Designing a minibinder against an AA1-like protein from Stachybotrys

The target is an AA1-like domain-containing protein from the mould Stachybotrys, and the sequence used here may be just one domain of it. The site is a surface made mostly of beta strands, with neighbouring loops and a little helix, that mixes hydrophobic, polar and charged side chains.

Target sequence: MQFTTGLLALAFAISGTVAAPSPALEERQYQGFFHIQHYTEPNCEGTLITGQVFTDIASTDGTCLQPNPVTTYPSFRLRTIDGTPRPLQIFSNSDCSTANGGAVVTVLPTTPIYTCYTQQVGSAIFT

Starting minibinder, 64 residues: MKEILKEEDYPNEEEFIVDIIRRVIEKPSIQATIEYLSDKEIFISDDGYKYVYDKNKKIAYLLQ

The two are predicted to dock like this:
């Protein structure tokens, strides 16, 4: 029953073992992140092209974030989550608004990974 | 810097990828991007700090 702990606390391949974030992340009041993947067609079909990580730290609280580089892909999929980030609102507009019929979804730390959204990602904000 | 991460040391691919991302964002970056290639995933911080996940070799390593 030997466990190996790397960064992911491999000593326990069962529930309840979570590697702590590094001291550098803790100084930034790190809560976690969402990692999404962009696809070239709706419904997360076509080609997986690029991905984005949105990090929940003190400086991103309530800050409208934009993908870098700018993306116009029609769908994205939630690939990994770390920690318990605050809910993330993901907008098709670049200004964290629903103006002019812009779309929004909310991703939670409890949202199943691999959930697909047929929506562009123009901006995002932690709430 | 020659630290090599081995996927076999992690319970699953998701936790391996999470660790790669944690290392990429440890530099004071707000976001990271990933470029997907057929045999590699390249994790890039806002300031260009990069980790390569080689899916064939099941390792990850830092690029300067």
């Amino acid at each position: 029953m030997q466990f190996t702990t790397g960064l992911l606390a491999l000593a326990f391949a069962i529930s309840g073992t979570v590697a702590a974030p590094s001291p550098a992340l803790e100084e930034r009041q790190y809560q976690g992140f969402f990692h999404i993947q962009h696809y070239t067609e709706p419904n997360c079909e076509g080609t997986l092209i690029t991905g984005q990580v949105f990090t929940d730290i003190a400086s991103t609280d309530g800050t409208c974030l934009q993908p870098n580089p700018v993306t116009t892909y029609p769908s994205f999929r939630l690939r990994t989550i770390d920690g318990t980030p605050r809910p993330l609102q993901i907008f098709s507009n670049s200004d964290c608004s629903t103006a002019n019929g812009g779309a929004v979804v909310t991703v939670l730390p409890t949202t199943p990974i691999y959930t697909c959204y047929t929506q562009q990602v123009g901006s995002a904000i932690f709430t | 810097m020659k630290e090599i991460l081995k996927e076999e040391d992690y319970p699953n691919e998701e936790e391996f990828i999470v660790d790669i991302i944690r290392r990429v964002i440890e530099k004071p970056s707000i976001q990271a991007t990933i470029e997907y290639l057929s045999d590699k995933e390249i994790f890039i911080s806002d300031d260009g700090y990069k980790y390569v996940y080689d899916k064939n070799k099941k390792i990850a390593y830092l690029l300067q």

The starting binder lays its first helix across target residues F33, V53 and T80, between the target's charged R79 and D82. A loop then leads into the binder's second strand, which pairs with the target's backbone at G51 and V53.

All structures and outcomes here are computed, and none is measured. Each mutant is made from the best design so far and compared with it, and substitution positions always refer to the binder.

Mutant 1. With E to L at position 13 and F to L at position 16, does the binder gain or lose predicted affinity? Result: Neither, and the starting design stays. Binder E13 forms a salt bridge with target R79, which leucine only grazes, while position 16 makes no lasting contact with either side chain. That salt bridge appears dispensable here.

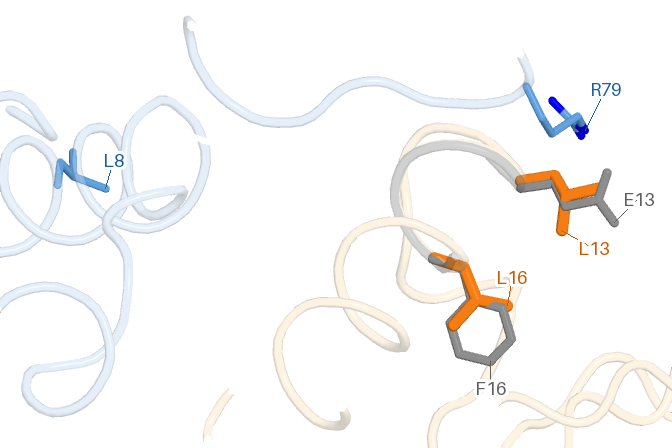
E to L at position 13 and F to L at position 16 with target L8 and R79, showing old side chains in gray, new ones in orange and target residues in blue. Only one of the repeated predictions is pictured each time, with dashes for its possible hydrogen bonds; the discussion ignores those that don't recur across predictions.

Mutant 2. What is the predicted binding outcome of I to L at position 25? Result: An improvement, making this the best design so far. Near the end of the binder's helix, isoleucine rests against target L25, Y30 and T55. Leucine keeps T55 and trades the other two for target F33. Moving the branch one carbon outward probably helps this hydrophobic side chain reach the aromatic ring.

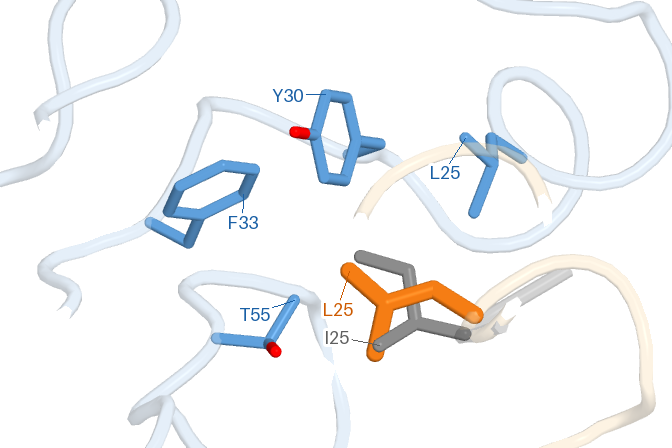
I to L at position 25, with target L25, Y30, F33 and T55.

Mutant 3. Do D to Y at position 9 and Q to K at position 31 leave predicted binding intact? Result: No, they impair it severely and are dropped. Position 9 has no stable contact before or after. Binder Q31, in the second strand, hydrogen bonds to the backbone of target Q66, whereas lysine finds no regular partner, and the whole binder shifts. Position 31 is the likelier cause, though it is not tested alone.

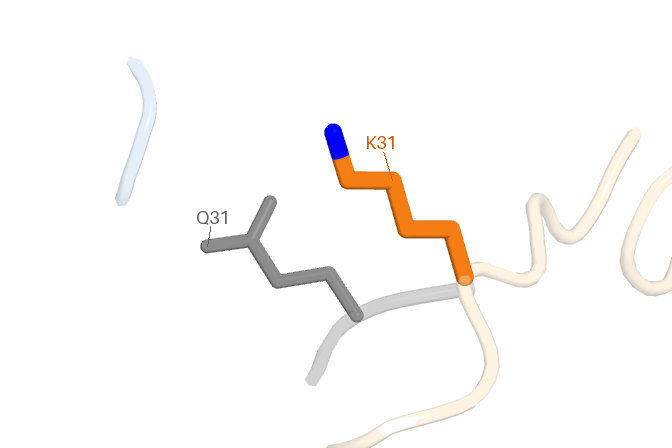
Q to K at position 31, with the old binder laid onto the new pose and no target residue close enough to draw.

Mutant 4. Is it true that Q to Y at position 31 and I to L at position 34 would impair predicted recognition? Result: True, and neither is kept. Tyrosine gives up the hydrogen bond to target Q66 and only brushes target V53, F54 and Q66. Leucine preserves the strand pairing with target G51 and adds a backbone bond to T50, but loses isoleucine's packing against Q52. Either loss could contribute.

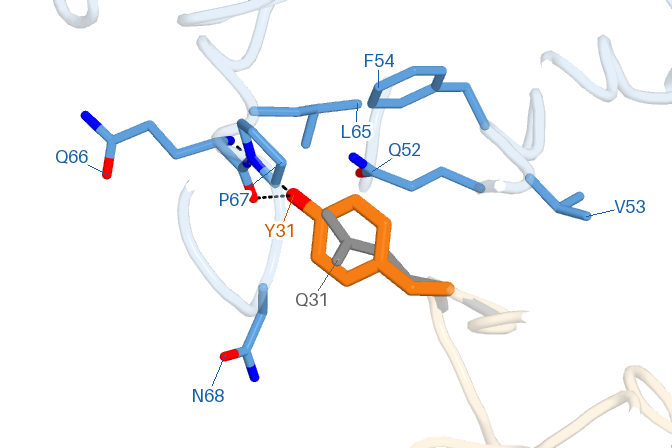
Q to Y at position 31, with target residues including V53, F54 and Q66.

Mutant 5. With I to V at position 21 and L to H at position 25, is predicted affinity gained or lost? Result: It is lost, and the mutant is set aside. Binder I21 nestles against target F33, H35 and V53, and the shorter valine no longer reaches H35. Histidine hydrogen bonds to target T55 but lacks leucine's contact with F33. The new polar bond seems a poor trade for the lost packing.

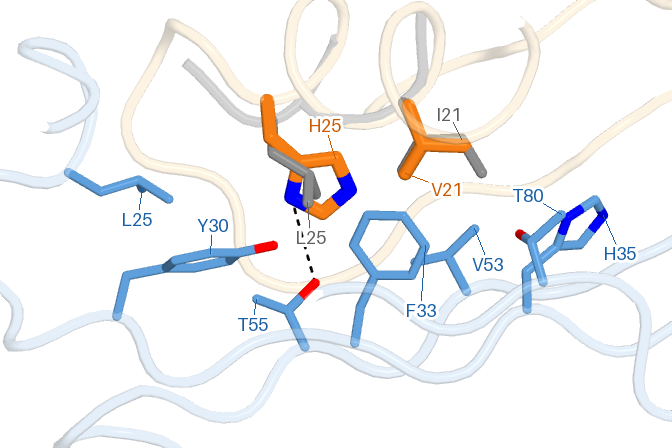
I to V at position 21 and L to H at position 25, with target residues including F33, H35, V53 and T55.

Mutant 6. What do K to Y at position 6 and V to I at position 18 do to predicted binding? Result: There is no meaningful shift, so neither is carried forward. Position 6, in the binder's first strand, does not engage the target with either side chain. In the helix, isoleucine meets the same target residues as valine, F33, T80 and D82, suggesting room for one extra carbon.

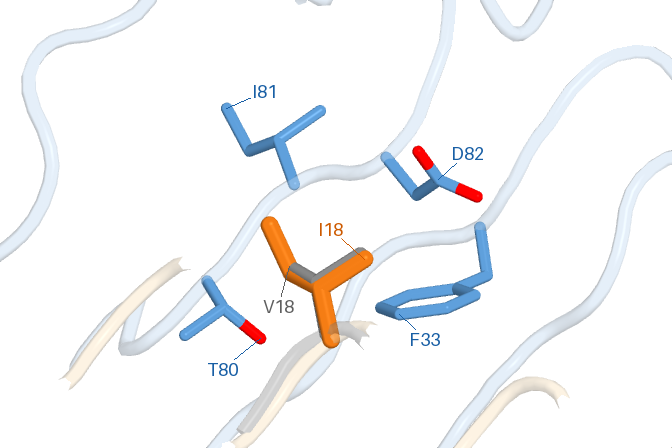
V to I at position 18, with target F33, T80, I81 and D82.

Mutant 7. Does predicted binding hold up after E to D at position 14 and I to K at position 30? Result: Yes, and it improves, giving a new best design so far. Aspartate sheds glutamate's packing but retains the salt bridge to target R79 and the hydrogen bond to target Y114. In the binder's loop, lysine lies against target T60 as isoleucine does, and gains a backbone-to-backbone hydrogen bond with target T55. A better-seated loop is plausible, but the credit cannot be divided.

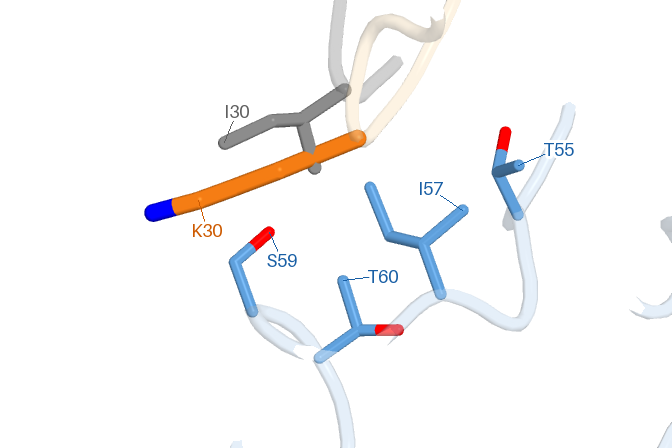
I to K at position 30, with target T55, I57, S59 and T60.

Mutant 8. Would D to E at position 14 and V to F at position 18 impair predicted recognition? Result: They would, and both are discarded. Phenylalanine adds target I81 to valine's contacts, but position 14 loses its bonds to target R79 and Y114, and binder I17 leaves target T80. Glutamate makes those same bonds in the starting design, so the bulky ring may be displacing the helix.

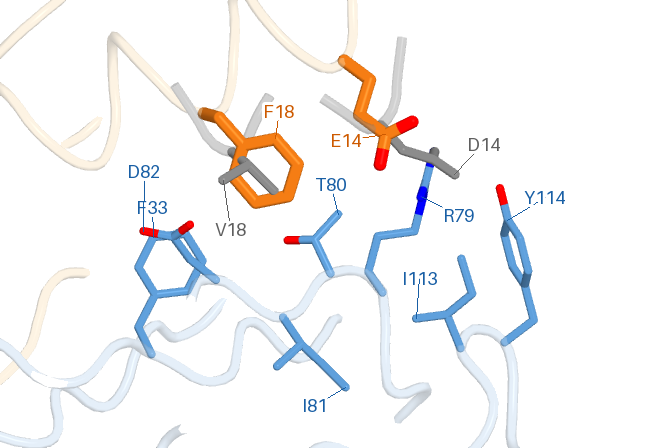
D to E at position 14 and V to F at position 18, with target residues including F33, R79, T80, I81 and Y114.

Mutant 9. With E to K at position 35 and K to I at position 50, does predicted affinity rise or fall? Result: It rises, and this becomes the best design so far. Neither original residue holds a contact with the target. K35 just skims target I49, and binder I50 makes no lasting contact, so direct interactions do not explain the gain. Nearby, binder Y36 gains a backbone bond with target I49, and binder T33 one to the backbone of target N68, hinting at an indirect effect on the strand.

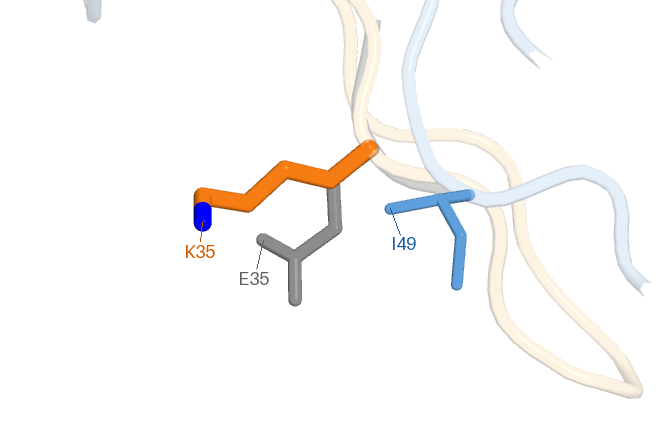
E to K at position 35, with target I49.

Mutant 10. What is the predicted outcome of L to F at position 25 and Y to R at position 36? Result: A large reduction in binding, so neither stays. Phenylalanine contacts target V53 where leucine contacts F33. Binder Y36 hydrogen bonds to target H35 and Q37 and lies against Q37, L48, I49 and T50, but arginine engages only L48. A flexible, charged chain probably cannot replace that broad ring, although position 25 may share the blame.

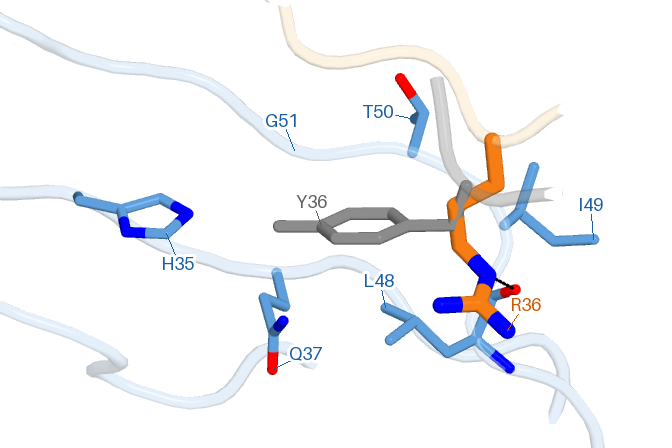
Y to R at position 36, with target residues including H35, Q37, L48, I49 and T50.

Mutant 11. Do L to Y at position 25 and K to E at position 30 leave predicted binding intact? Result: No, it suffers badly, and the mutant is dropped. Glutamate preserves lysine's contacts with target T55 and T60 and adds a hydrogen bond to target S59. Tyrosine bonds to target T55 but loses F33, as histidine and phenylalanine do here. That pattern points to position 25, without clearing the charge reversal at 30.

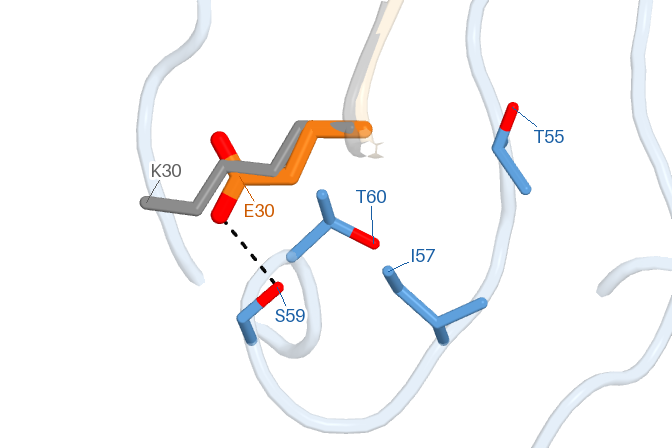
K to E at position 30, with target T55, I57, S59 and T60.

Mutant 12. Is it true that K to S at position 30 would impair predicted recognition? Result: True, and by a wide margin, so lysine stays. Serine loses the packing against target T60 and one of the backbone bonds to target T55. Binder P28 also lets go of target T55 and I57, and binder L25 of target F33. Serine is probably too small to hold this loop in place.

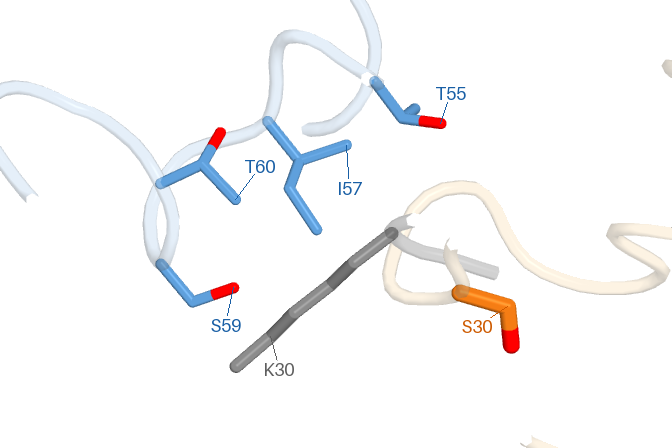
K to S at position 30, with target T55, I57, S59 and T60.

Mutant 13. With V to I at position 18 on its own, is predicted affinity gained or lost? Result: Neither, and valine remains. Isoleucine again matches valine's contacts with target F33, T80 and D82. Binder D14 loses its bond to target Y114 and binder I17 its contact with T80, at little apparent cost.

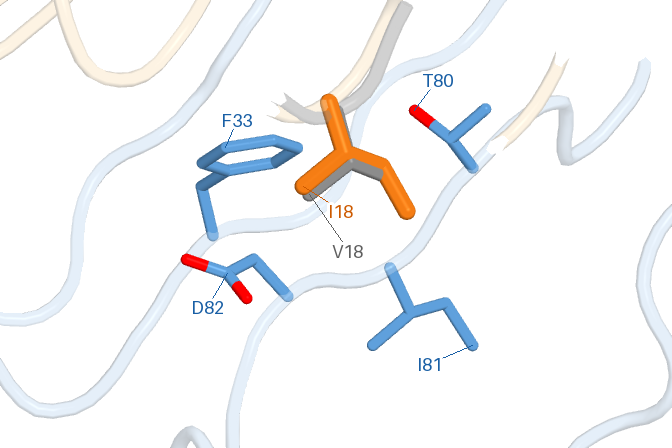
V to I at position 18, with target F33, T80, I81 and D82.

Mutant 14. What is the predicted binding outcome of I to F at position 21? Result: A large reduction, so isoleucine stays. The ring touches the same target residues, F33, H35 and V53, but earlier in the helix binder E13, D14 and I17 lose contacts with target R79, Y114 and T80, respectively. The larger side chain may prop the helix away from the surface.

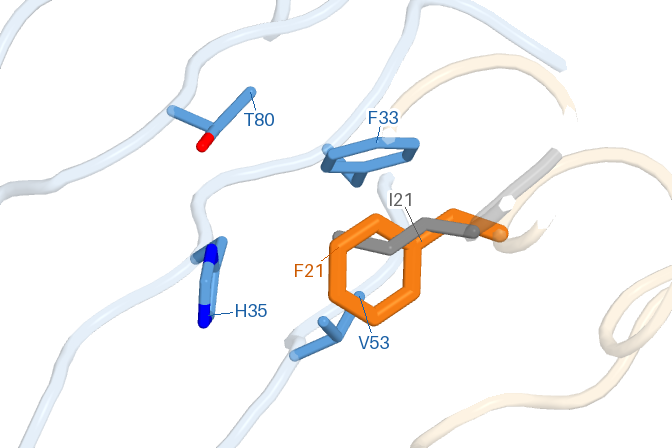
I to F at position 21, with target F33, H35, V53 and T80.

Mutant 15. Does E to L at position 7 leave predicted binding intact? Result: Yes, essentially untouched, and the best design so far stands. Neither side chain in this binder loop keeps up a contact with the target, which likely explains why removing the charge matters so little.

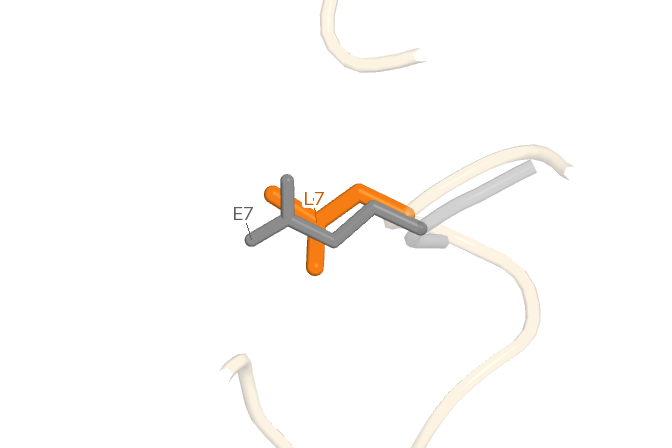
E to L at position 7, with no target residue close enough to draw.

Mutant 16. Would D to K at position 14 and I to Y at position 21 impair predicted recognition? Result: They would, severely, and neither is kept. Lysine loses aspartate's bonds to target R79 and Y114, and puts a positive charge where a negative one pairs with arginine. Tyrosine retains isoleucine's neighbours and adds a hydrogen bond to target H35, yet binder I17 and V18 both leave target T80. Charge and bulk could each be at fault.

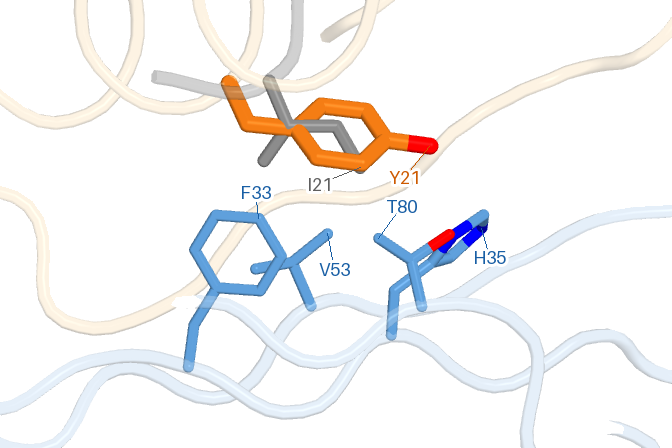
I to Y at position 21, with target F33, H35, V53 and T80.

Mutant 17. With I to D at position 21 and I to A at position 34, does predicted affinity rise or fall? Result: It falls sharply, and the mutant is discarded. The modelled complex is too uncertain for its contacts to be read. Aspartate would bring a charge to the largely hydrophobic patch around target F33 and V53, while alanine would offer less bulk against target G51 and Q52, so both of the binder's anchors may be weakened.

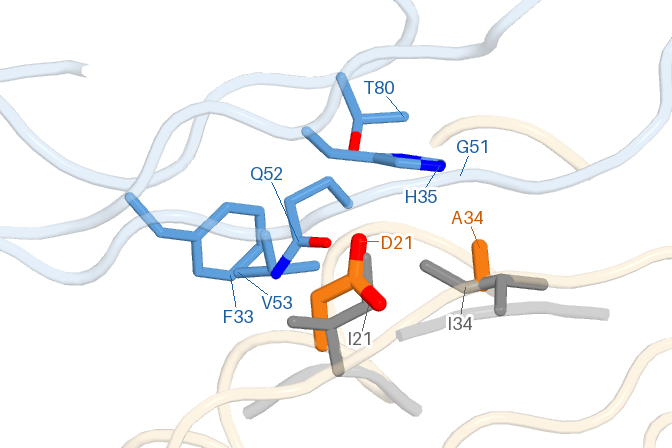
I to D at position 21 and I to A at position 34, laid onto the earlier design's pose, with target residues including F33, G51, Q52 and V53.

Mutant 18. What do E to I at position 13 and I to F at position 21 do to predicted binding? Result: They reduce it greatly and are dropped. Position 13 loses its salt bridge to target R79. Phenylalanine again keeps target F33, H35 and V53, while binder D14 and I17 lose target Y114 and T80. Since phenylalanine alone causes a large predicted loss, it is probably enough to explain this one.

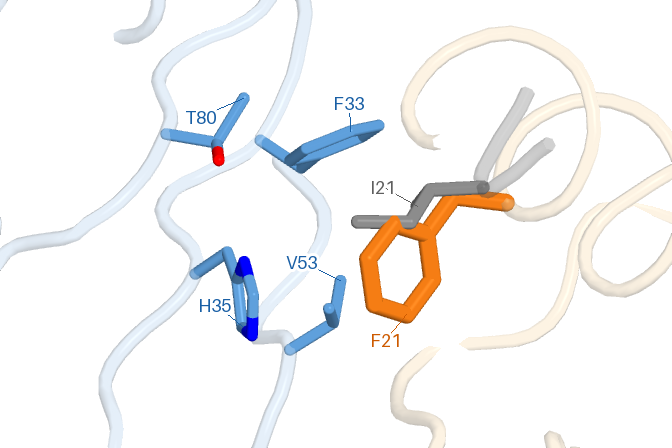
I to F at position 21, with target F33, H35, V53 and T80.

The best design overall is mutant 9. It carries E to D at position 14, I to L at position 25, I to K at position 30, E to K at position 35 and K to I at position 50. Its interface is modelled with confidence, and its predicted binding is far better than that of the starting design.

Final sequence: MKEILKEEDYPNEDEFIVDIIRRVLEKPSKQATIKYLSDKEIFISDDGYIYVYDKNKKIAYLLQ

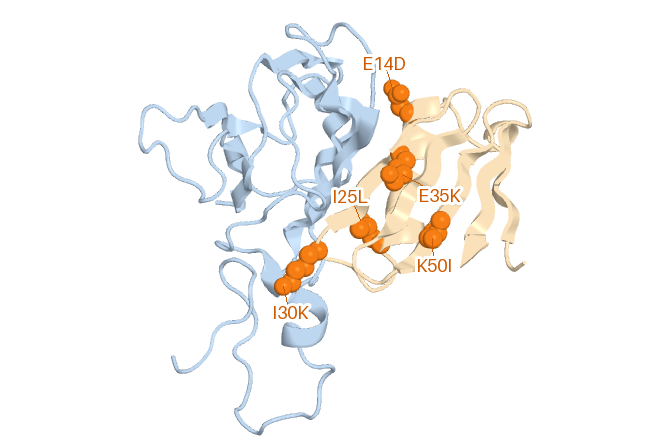
The final complex, with the target in pale blue, the binder in pale orange and side chains that differ from the start as orange spheres.

What does this target want from a binder? Along the helix, the predictions favor compact aliphatic side chains facing target F33: valine or isoleucine at position 18, isoleucine at 21 and leucine at 25. Every mutant that puts a ring at one of these positions has lower predicted affinity, although only phenylalanine at 21 is tested alone. Around this core, the favored design pairs an acidic residue at 14 with target R79 and binder R22 with target D82. The salt bridge from position 13 seems less important.

In the loop, the predictions favor a side chain at position 30 long enough to reach target T60, with lysine in the best design and serine to be avoided. Along the strand, they favor keeping the backbone pairing with target I49, G51 and V53, together with glutamine at 31, isoleucine at 34 and tyrosine at 36, though that evidence comes from paired substitutions. Above all, they argue against trading snug packing for extra bulk or a single new hydrogen bond.